The target is 8-oxo-dGTP diphosphatase from Oscillospiraceae.

Target sequence: MCSVSAAILYQHQKLLIGQRKAGDSCPLLWEFPGGKQESNETAERCVVRECREELGIVVKPLSVCYRTVYAYPDRTVRLIFFFVKKVCGKEQTYVHNKLLWVPPDKLKQYSFCPANHELIYKLSHTSLDIFEKIFGD

Starting minibinder sequence: SREAREAAEDPAVRDVVRDMFEDLRAGRRKLDDPDERILFAFAFYVIKEAGMASSEELDEIARLLRAAQ

Structure prediction before any mutation:
């Protein structure tokens, strides 16, 4: 079983999503940026590291948004999605084909990897007031 | 800045910042990209705010940042 940490960034009433490249698994599908936890790495350290590596930004984890376990035919993946606050940098397309900032209620207009479908439902039905409370300290 | 102080309190941010400077010290990272230079300036501020380095270590890091450009 492998573990993945992913980042939910919220700015200006929008969430950041990234389109996977054609050569990747789930090619051209959308995702929240993130990656596989390394040996001896906490889920929090993983999400900070992955945002640095994939987006070129530094983030601070705020809280866990969602956890799930997804069974692919060849493996089981444990996924942890964090609400994260950007503290430095401007996001870059180091590993993604595109990055988009999308209002939560428009997330359903994009095709996501199957492991994310329950999360998309949750986020698309979450009011902006809740996001503002989480991120608006 | 307030963001740097909040980041300096977060263990995950501190760990990643430490790794960034280890990569720089080992020569695995160059700072020829302006966006990378901004991130490393922020990381240096975090190291200082968190008390993660002696004044001698801060001087070393400052020299590494200048040399890597």
């Amino acid at each position: 079983m492998c573990s993945v940490s992913a980042a939910i960034l919220y700015q200006h009433q929008k969430l950041l999503i990234g389109q996977r490249k054609a050569g990747d698994s789930c090619p051209l599908l959308w995702e929240f940026p993130g990656g596989k936890q390394e040996s001896n790495e906490t889920a929090e350290r993983c999400v900070v590291r992955e945002c640095r590596e994939e987006l070129g930004i530094v983030v601070k984890p705020l809280s866990v948004c969602y956890r799930t376990v997804y069974a692919y035919p060849d493996r089981t993946v444990r996924l942890i999605f964090f609400f994260v606050k950007k503290v430095c940098g401007k996001e870059q397309t180091y590993v993604h084909n595109k990055l988009l900032w999308v209002p939560p209620d428009k997330l359903k207009q994009y095709s996501f990897c199957p492991a994310n479908h329950e999360l998309i439902y949750k986020l698309s039905h979450t009011s902006l007031d809740i996001f503002e409370k989480i991120f608006g300290d | 800045s307030r963001e740097a102080r909040e980041a300096a309190e977060d263990p995950a941010v501190r760990d990643v910042v430490r790794d960034m400077f280890e990569d720089l010290r080992a020569g695995r990272r160059k700072l020829d990209d302006p966006d990378e230079r901004i991130l490393f300036a922020f990381a240096f501020y975090v190291i200082k705010e968190a008390g993660m380095a002696s004044s001698e270590e801060l001087d070393e890091i400052a020299r590494l940042l200048r040399a890597a450009q």

All structures and effects on binding described here were computed by prediction, not measured.

The first design swapped in V16I, and the binder ended up with far weaker predicted binding. V16, on binder helix 2, had rested against target V48 and R49, whereas the isoleucine variant could not be placed reliably on the target. Isoleucine adds just one methylene group, which suggests there was very little spare room against this target helix.

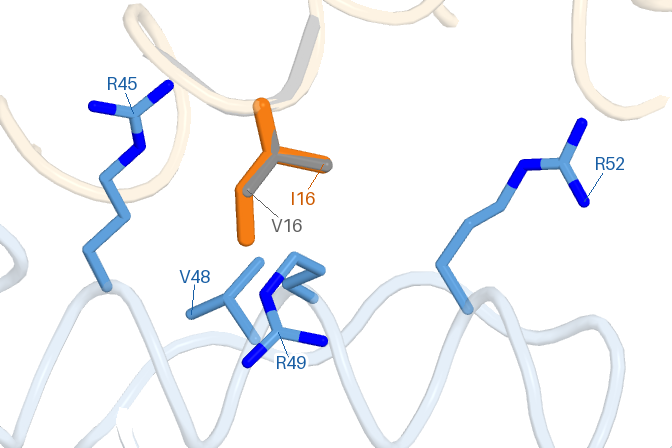
V16I overlaid on the starting pose near target R45, V48, R49 and R52, with the old side chain gray, the new one orange and target residues blue. The close-ups each come from a single predicted structure, whose polar contacts are dashed; the text follows the consensus of the predictions, so the two can differ.

The next design combined R2L, D15Y and F42W, and the computed consequence for complex formation was a large loss. Binder R2 had no stable contact, D15 lay against target R45, and F42 on helix 3 covered target V58, V87 and C88. No dependable binding mode remained. Tryptophan may have been too bulky for that hydrophobic patch, but the three changes could not be separated.

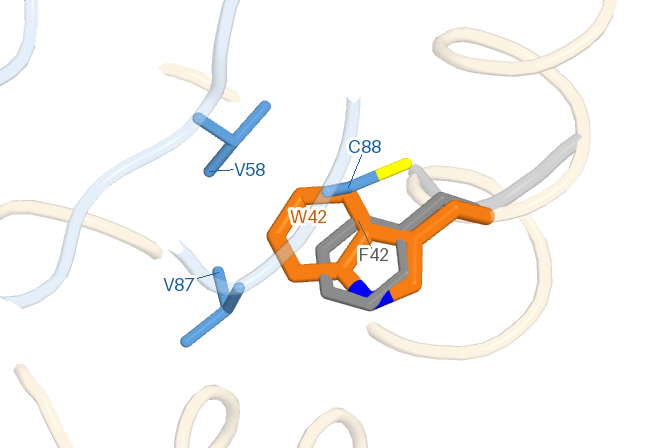
F42W overlaid on the starting pose beside target V58, V87 and C88.

Once F40A was made, the binder was predicted to grip the target more tightly than the starting design did. The phenylalanine on helix 3 had only grazed target R52, and alanine made no lasting contact. The gains appeared on helix 2, where binder D15 formed a salt bridge with target R45 and binder M20 reached target V58. Removing the ring probably let the helices settle better against the target. This design became the current lead.

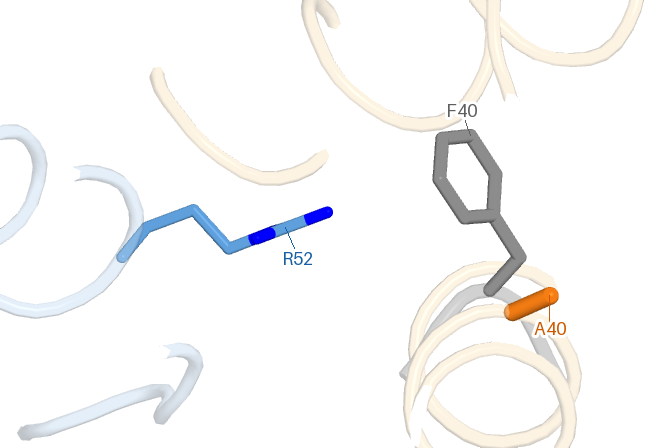
F40A beside target R52.

With L39V swapped in, the design came out a weaker binder in the prediction. L39 on binder helix 3 had spanned target R52, G56 and C88, and valine kept only the contact with R52. The shorter side chain was still hydrophobic but apparently lacked the reach to cover this surface.

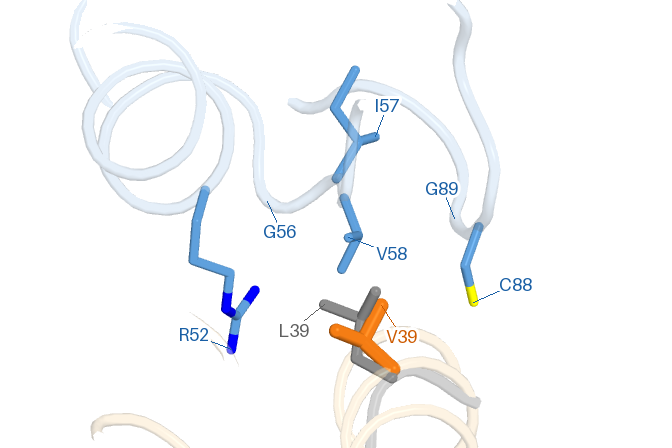
L39V among target R52, G56, I57, V58, C88 and G89.

For R29E, the modelled effect on complex formation was essentially nil. Arginine in this binder loop had put a positive charge close to target R52, and glutamate replaced that pairing with a salt bridge. The contacts do not explain why better-matched charges brought no gain. The current lead kept its arginine.

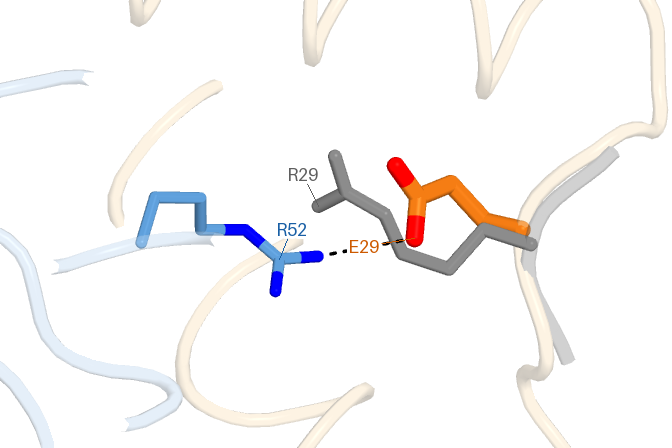
R29E beside target R52.

After V13I, D15E and V46L were made, the expected grip was far looser than the current lead's. Binder V13 had sat against target V48 and K60, binder D15 had paired with target R45, and binder V46 had no regular partner. The variant found no convincing position. Lengthening two contact residues on helix 2 may have crowded that face, though neither was tested alone.

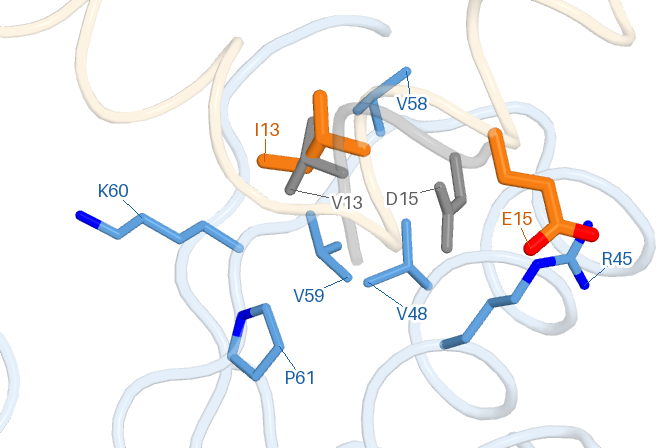
V13I and D15E overlaid on the lead's pose, with target R45, V48, V58, V59, K60 and P61.

Swapping in I38K and F42N left a much weaker predicted binder. On helix 3, I38 had only brushed target C88, while F42 had covered target V58, V87 and C88. With a charged and a polar side chain in their places, the docking became uncertain. The loss of the ring from a hydrophobic patch is a plausible cause, although the lysine may have contributed.

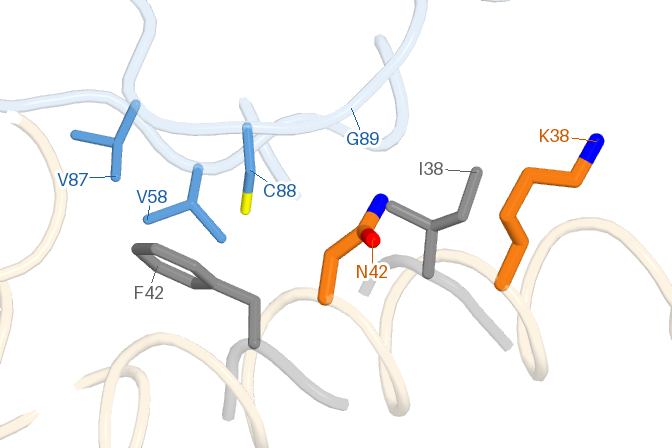
F42N and I38K with target V58, V87, C88 and G89.

R2Q, V13T and D35T together brought a large loss in computed complex formation. Binder R2 had no consistent contact, V13 had touched target V48 and K60, and D35 on helix 3 had hydrogen-bonded to target Q92. No trustworthy arrangement emerged, so there were no new contacts to show which change mattered.

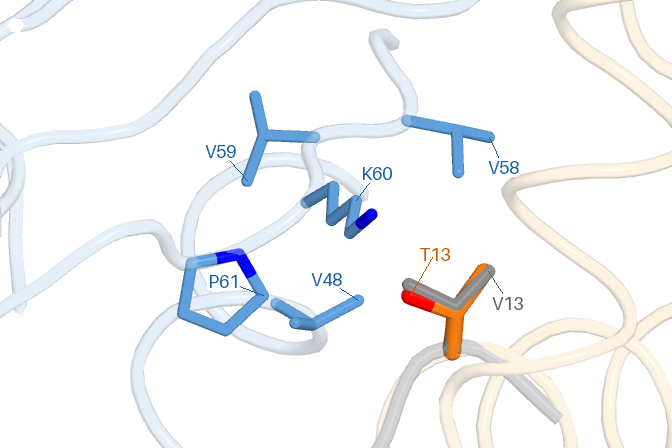
V13T overlaid on the lead's pose near target V48, V58, V59, K60 and P61.

Once E3N and V16I were in place, the binder was predicted to hold on far more loosely than the current lead. E3 on helix 1 had scarcely reached target V87, while binder V16 lay against target V48 and R49. The complex was again poorly defined. Since V16I alone had done the same to the starting design, it was the likelier cause.

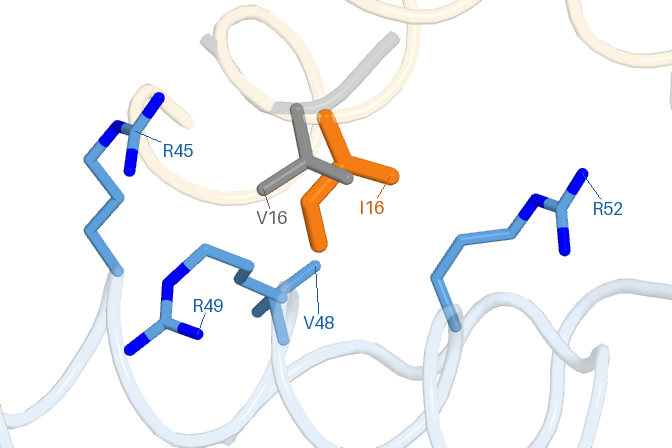
V16I overlaid on the lead's pose near target R45, V48, R49 and R52.

Putting in L39H gave a far weaker binder in the modelling. The leucine's contacts with target R52, G56 and C88 gave way to no clear binding geometry. Histidine is more polar and has a rigid ring. Taken with the valine result, this suggests that the site favored both the length and the aliphatic character of leucine.

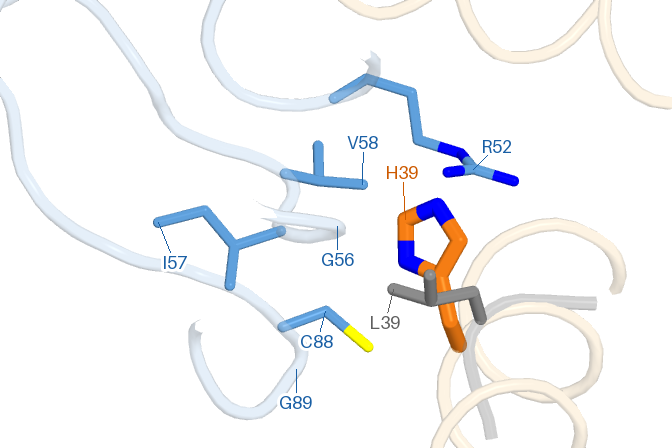
L39H overlaid on the lead's pose among target R52, G56, I57, V58, C88 and G89.

The predicted consequence of A40G, A41Q and I47L was a large loss of binding. None of these helix 3 positions held a target contact before or after, yet the interface rearranged. Target K85 traded its salt bridge with binder E6 for one with binder E3, target V48 traded binder V13 for A12, and binder A7 met target V87. Glycine may have loosened the helix, but the contacts do not identify a cause.

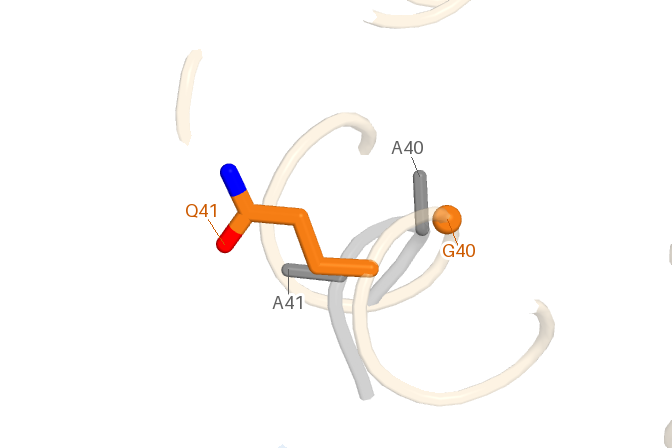
A40G and A41Q, with no target residue close enough to be drawn.

With D10E made, the modelled grip was about as tight as the current lead's. Either acid in this binder loop lay against target K60, so the extra length seemed to be tolerated without adding anything. Binder V13 lost its contact with target V48, and the change was not kept.

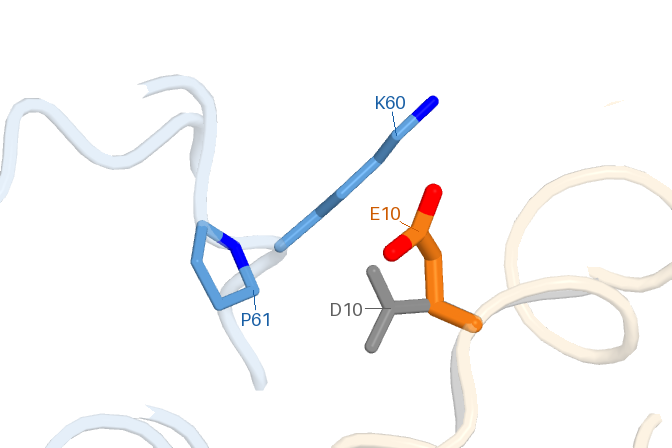
D10E beside target K60 and P61.

Swapping in V13T and R29E produced a stronger predicted binder. Where valine had leaned on target V48 and K60, the similarly shaped threonine hydrogen-bonded to the backbone of target V59. Binder E29 again formed a salt bridge with target R52, while binder D15 lost its bridge to target R45. R29E alone had made little difference, so threonine probably supplied the gain, by itself or in concert with the glutamate. That also suggests the earlier loss involving V13T depended on R2Q, D35T or the absence of E29. Both changes joined F40A in the current lead.

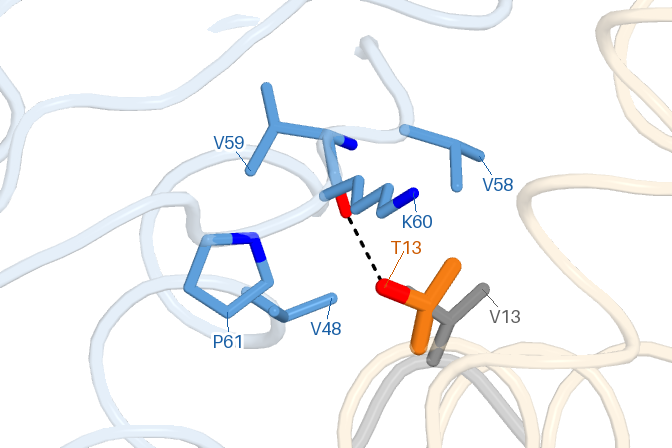
V13T with target V48, V58, V59, K60 and P61.

For P11E, D33T and D35N, the computed result was a gain in complex formation. Binder positions 11 and 33 had no persistent target contact in either form. D35 had hydrogen-bonded to target Q92, whereas N35 rested against Q92 and hydrogen-bonded to the backbone of target G56 and K90. Target R52 meanwhile lost its contacts with binder E36 and L39. An amide can donate hydrogen bonds where a carboxylate cannot, which could explain the gain, but D35N was never isolated. All three changes were carried into the current lead.

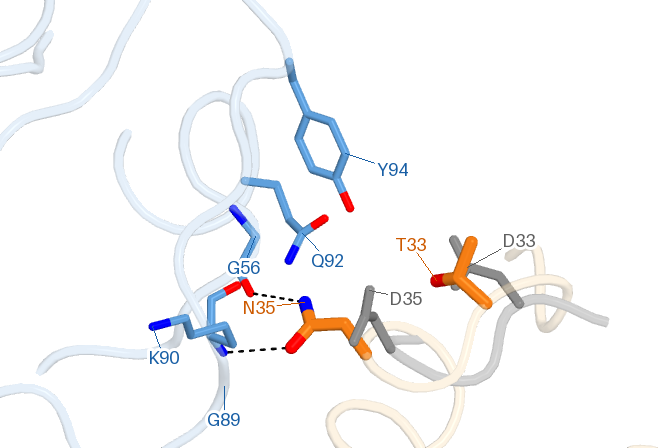
D35N and D33T with target G56, G89, K90, Q92 and Y94.

Once A40F was made, the binder was expected to grip far more loosely than the current lead. The restored ring only skimmed target R52, but the binder shifted. Binder E3 and E6 lost target V87 and K85, respectively, and binder A12 moved from target E44 to K60. New interactions of binder D10 with target K60 and binder D19 with target R45 did not compensate. This reversal supported the idea that bulk at position 40 interfered with seating.

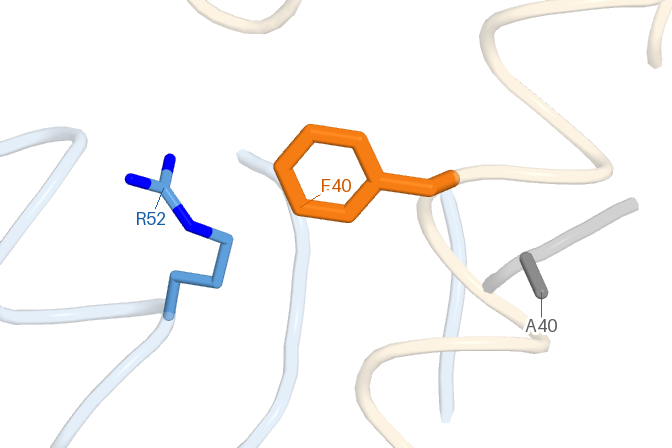
A40F beside target R52.

With F44H swapped in, predicted binding ended up far weaker. F44 on binder helix 3 had no sustained contact with the target, yet the variant could not be docked with any certainty. Interface contacts do not explain this, and the phenylalanine may instead have supported the binder's own fold.

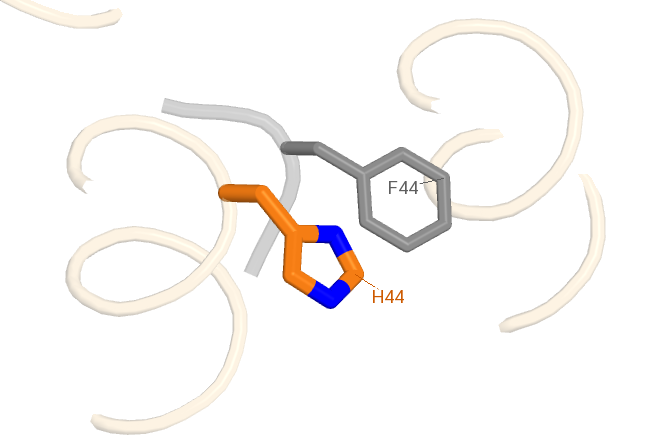
F44H, with no target residue near enough to be shown.

A41Q by itself made no appreciable difference to modelled complex formation. Neither residue at this helix 3 position engaged the target, although binder D23 gained a salt bridge with target R52. The earlier loss involving A41Q therefore more likely arose from A40G or I47L, allowing for the different background. The current lead stayed as it was.

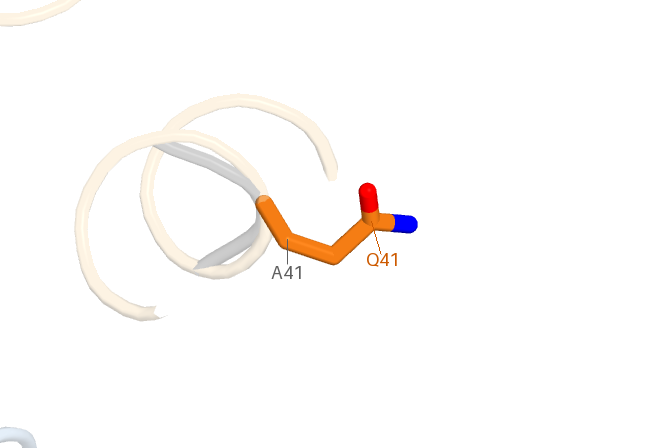
A41Q, with no target residue within drawing range.

After F21L, A41Q and F44H were made, the predicted grip was far looser than the current lead's. None of these binder residues, on helices 2 and 3, had been in steady contact with the target, and the variant had no well-defined placement. F44H alone had been enough for such a loss, so little could be learned about F21L.

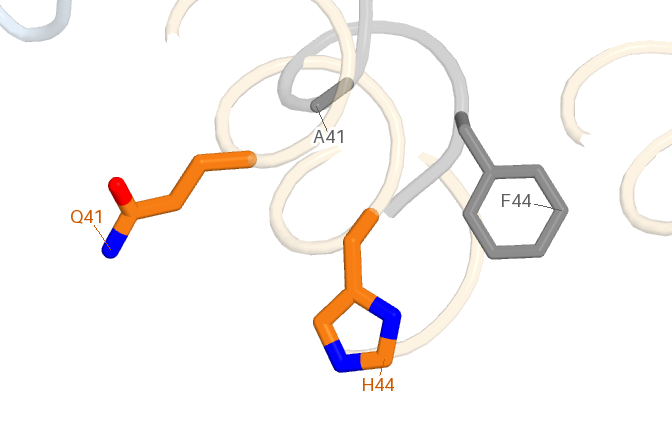
A41Q and F44H overlaid on the lead's pose, with no target residue close enough to be drawn.

The best design overall carried P11E, V13T, R29E, D33T, D35N and F40A. Its predicted binding was far better than the starting design's, and its interface was modelled with confidence.

Final sequence: SREAREAAEDEATRDVVRDMFEDLRAGREKLDTPNERILAAFAFYVIKEAGMASSEELDEIARLLRAAQ

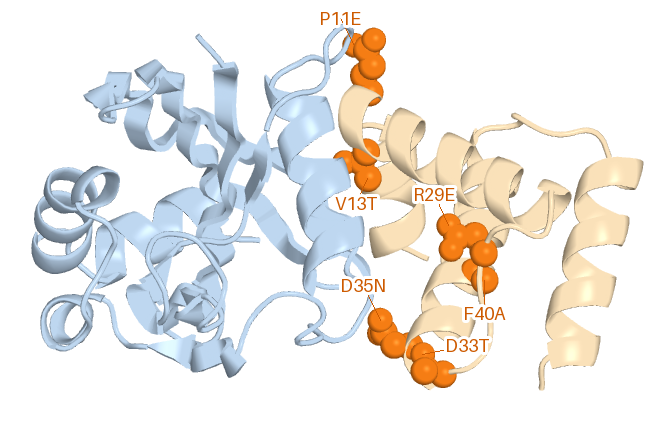
The whole final complex, with the target pale blue, the binder pale orange and the side chains that differ from the start as orange spheres.

For this target, the predictions favored a closely fitted hydrophobic center. That meant valine at binder position 16 against target R45, V48, R49 and R52, leucine at 39 against target G56 and C88, and phenylalanine at 42 over target V58, V87 and C88, although position 42 was only varied alongside others. Binder M20, never changed, added contacts with target R52 and V58.

Around that center, they favored neutral polar side chains able to hydrogen-bond to the target's backbone: threonine at 13 for target V59 and, on less direct evidence, asparagine at 35 for target G56 and K90. Acidic binder residues E6, D19 and E29 paired with target K85, R45 and R52, respectively, though an added salt bridge did not by itself ensure a gain.

Just outside the interface, the predictions favored a small alanine at binder position 40 and keeping phenylalanine at 44. They argued against extra bulk at 16 or 40, a shorter or more polar side chain at 39, histidine at 44 and, more tentatively, a larger ring or a small polar residue at 42.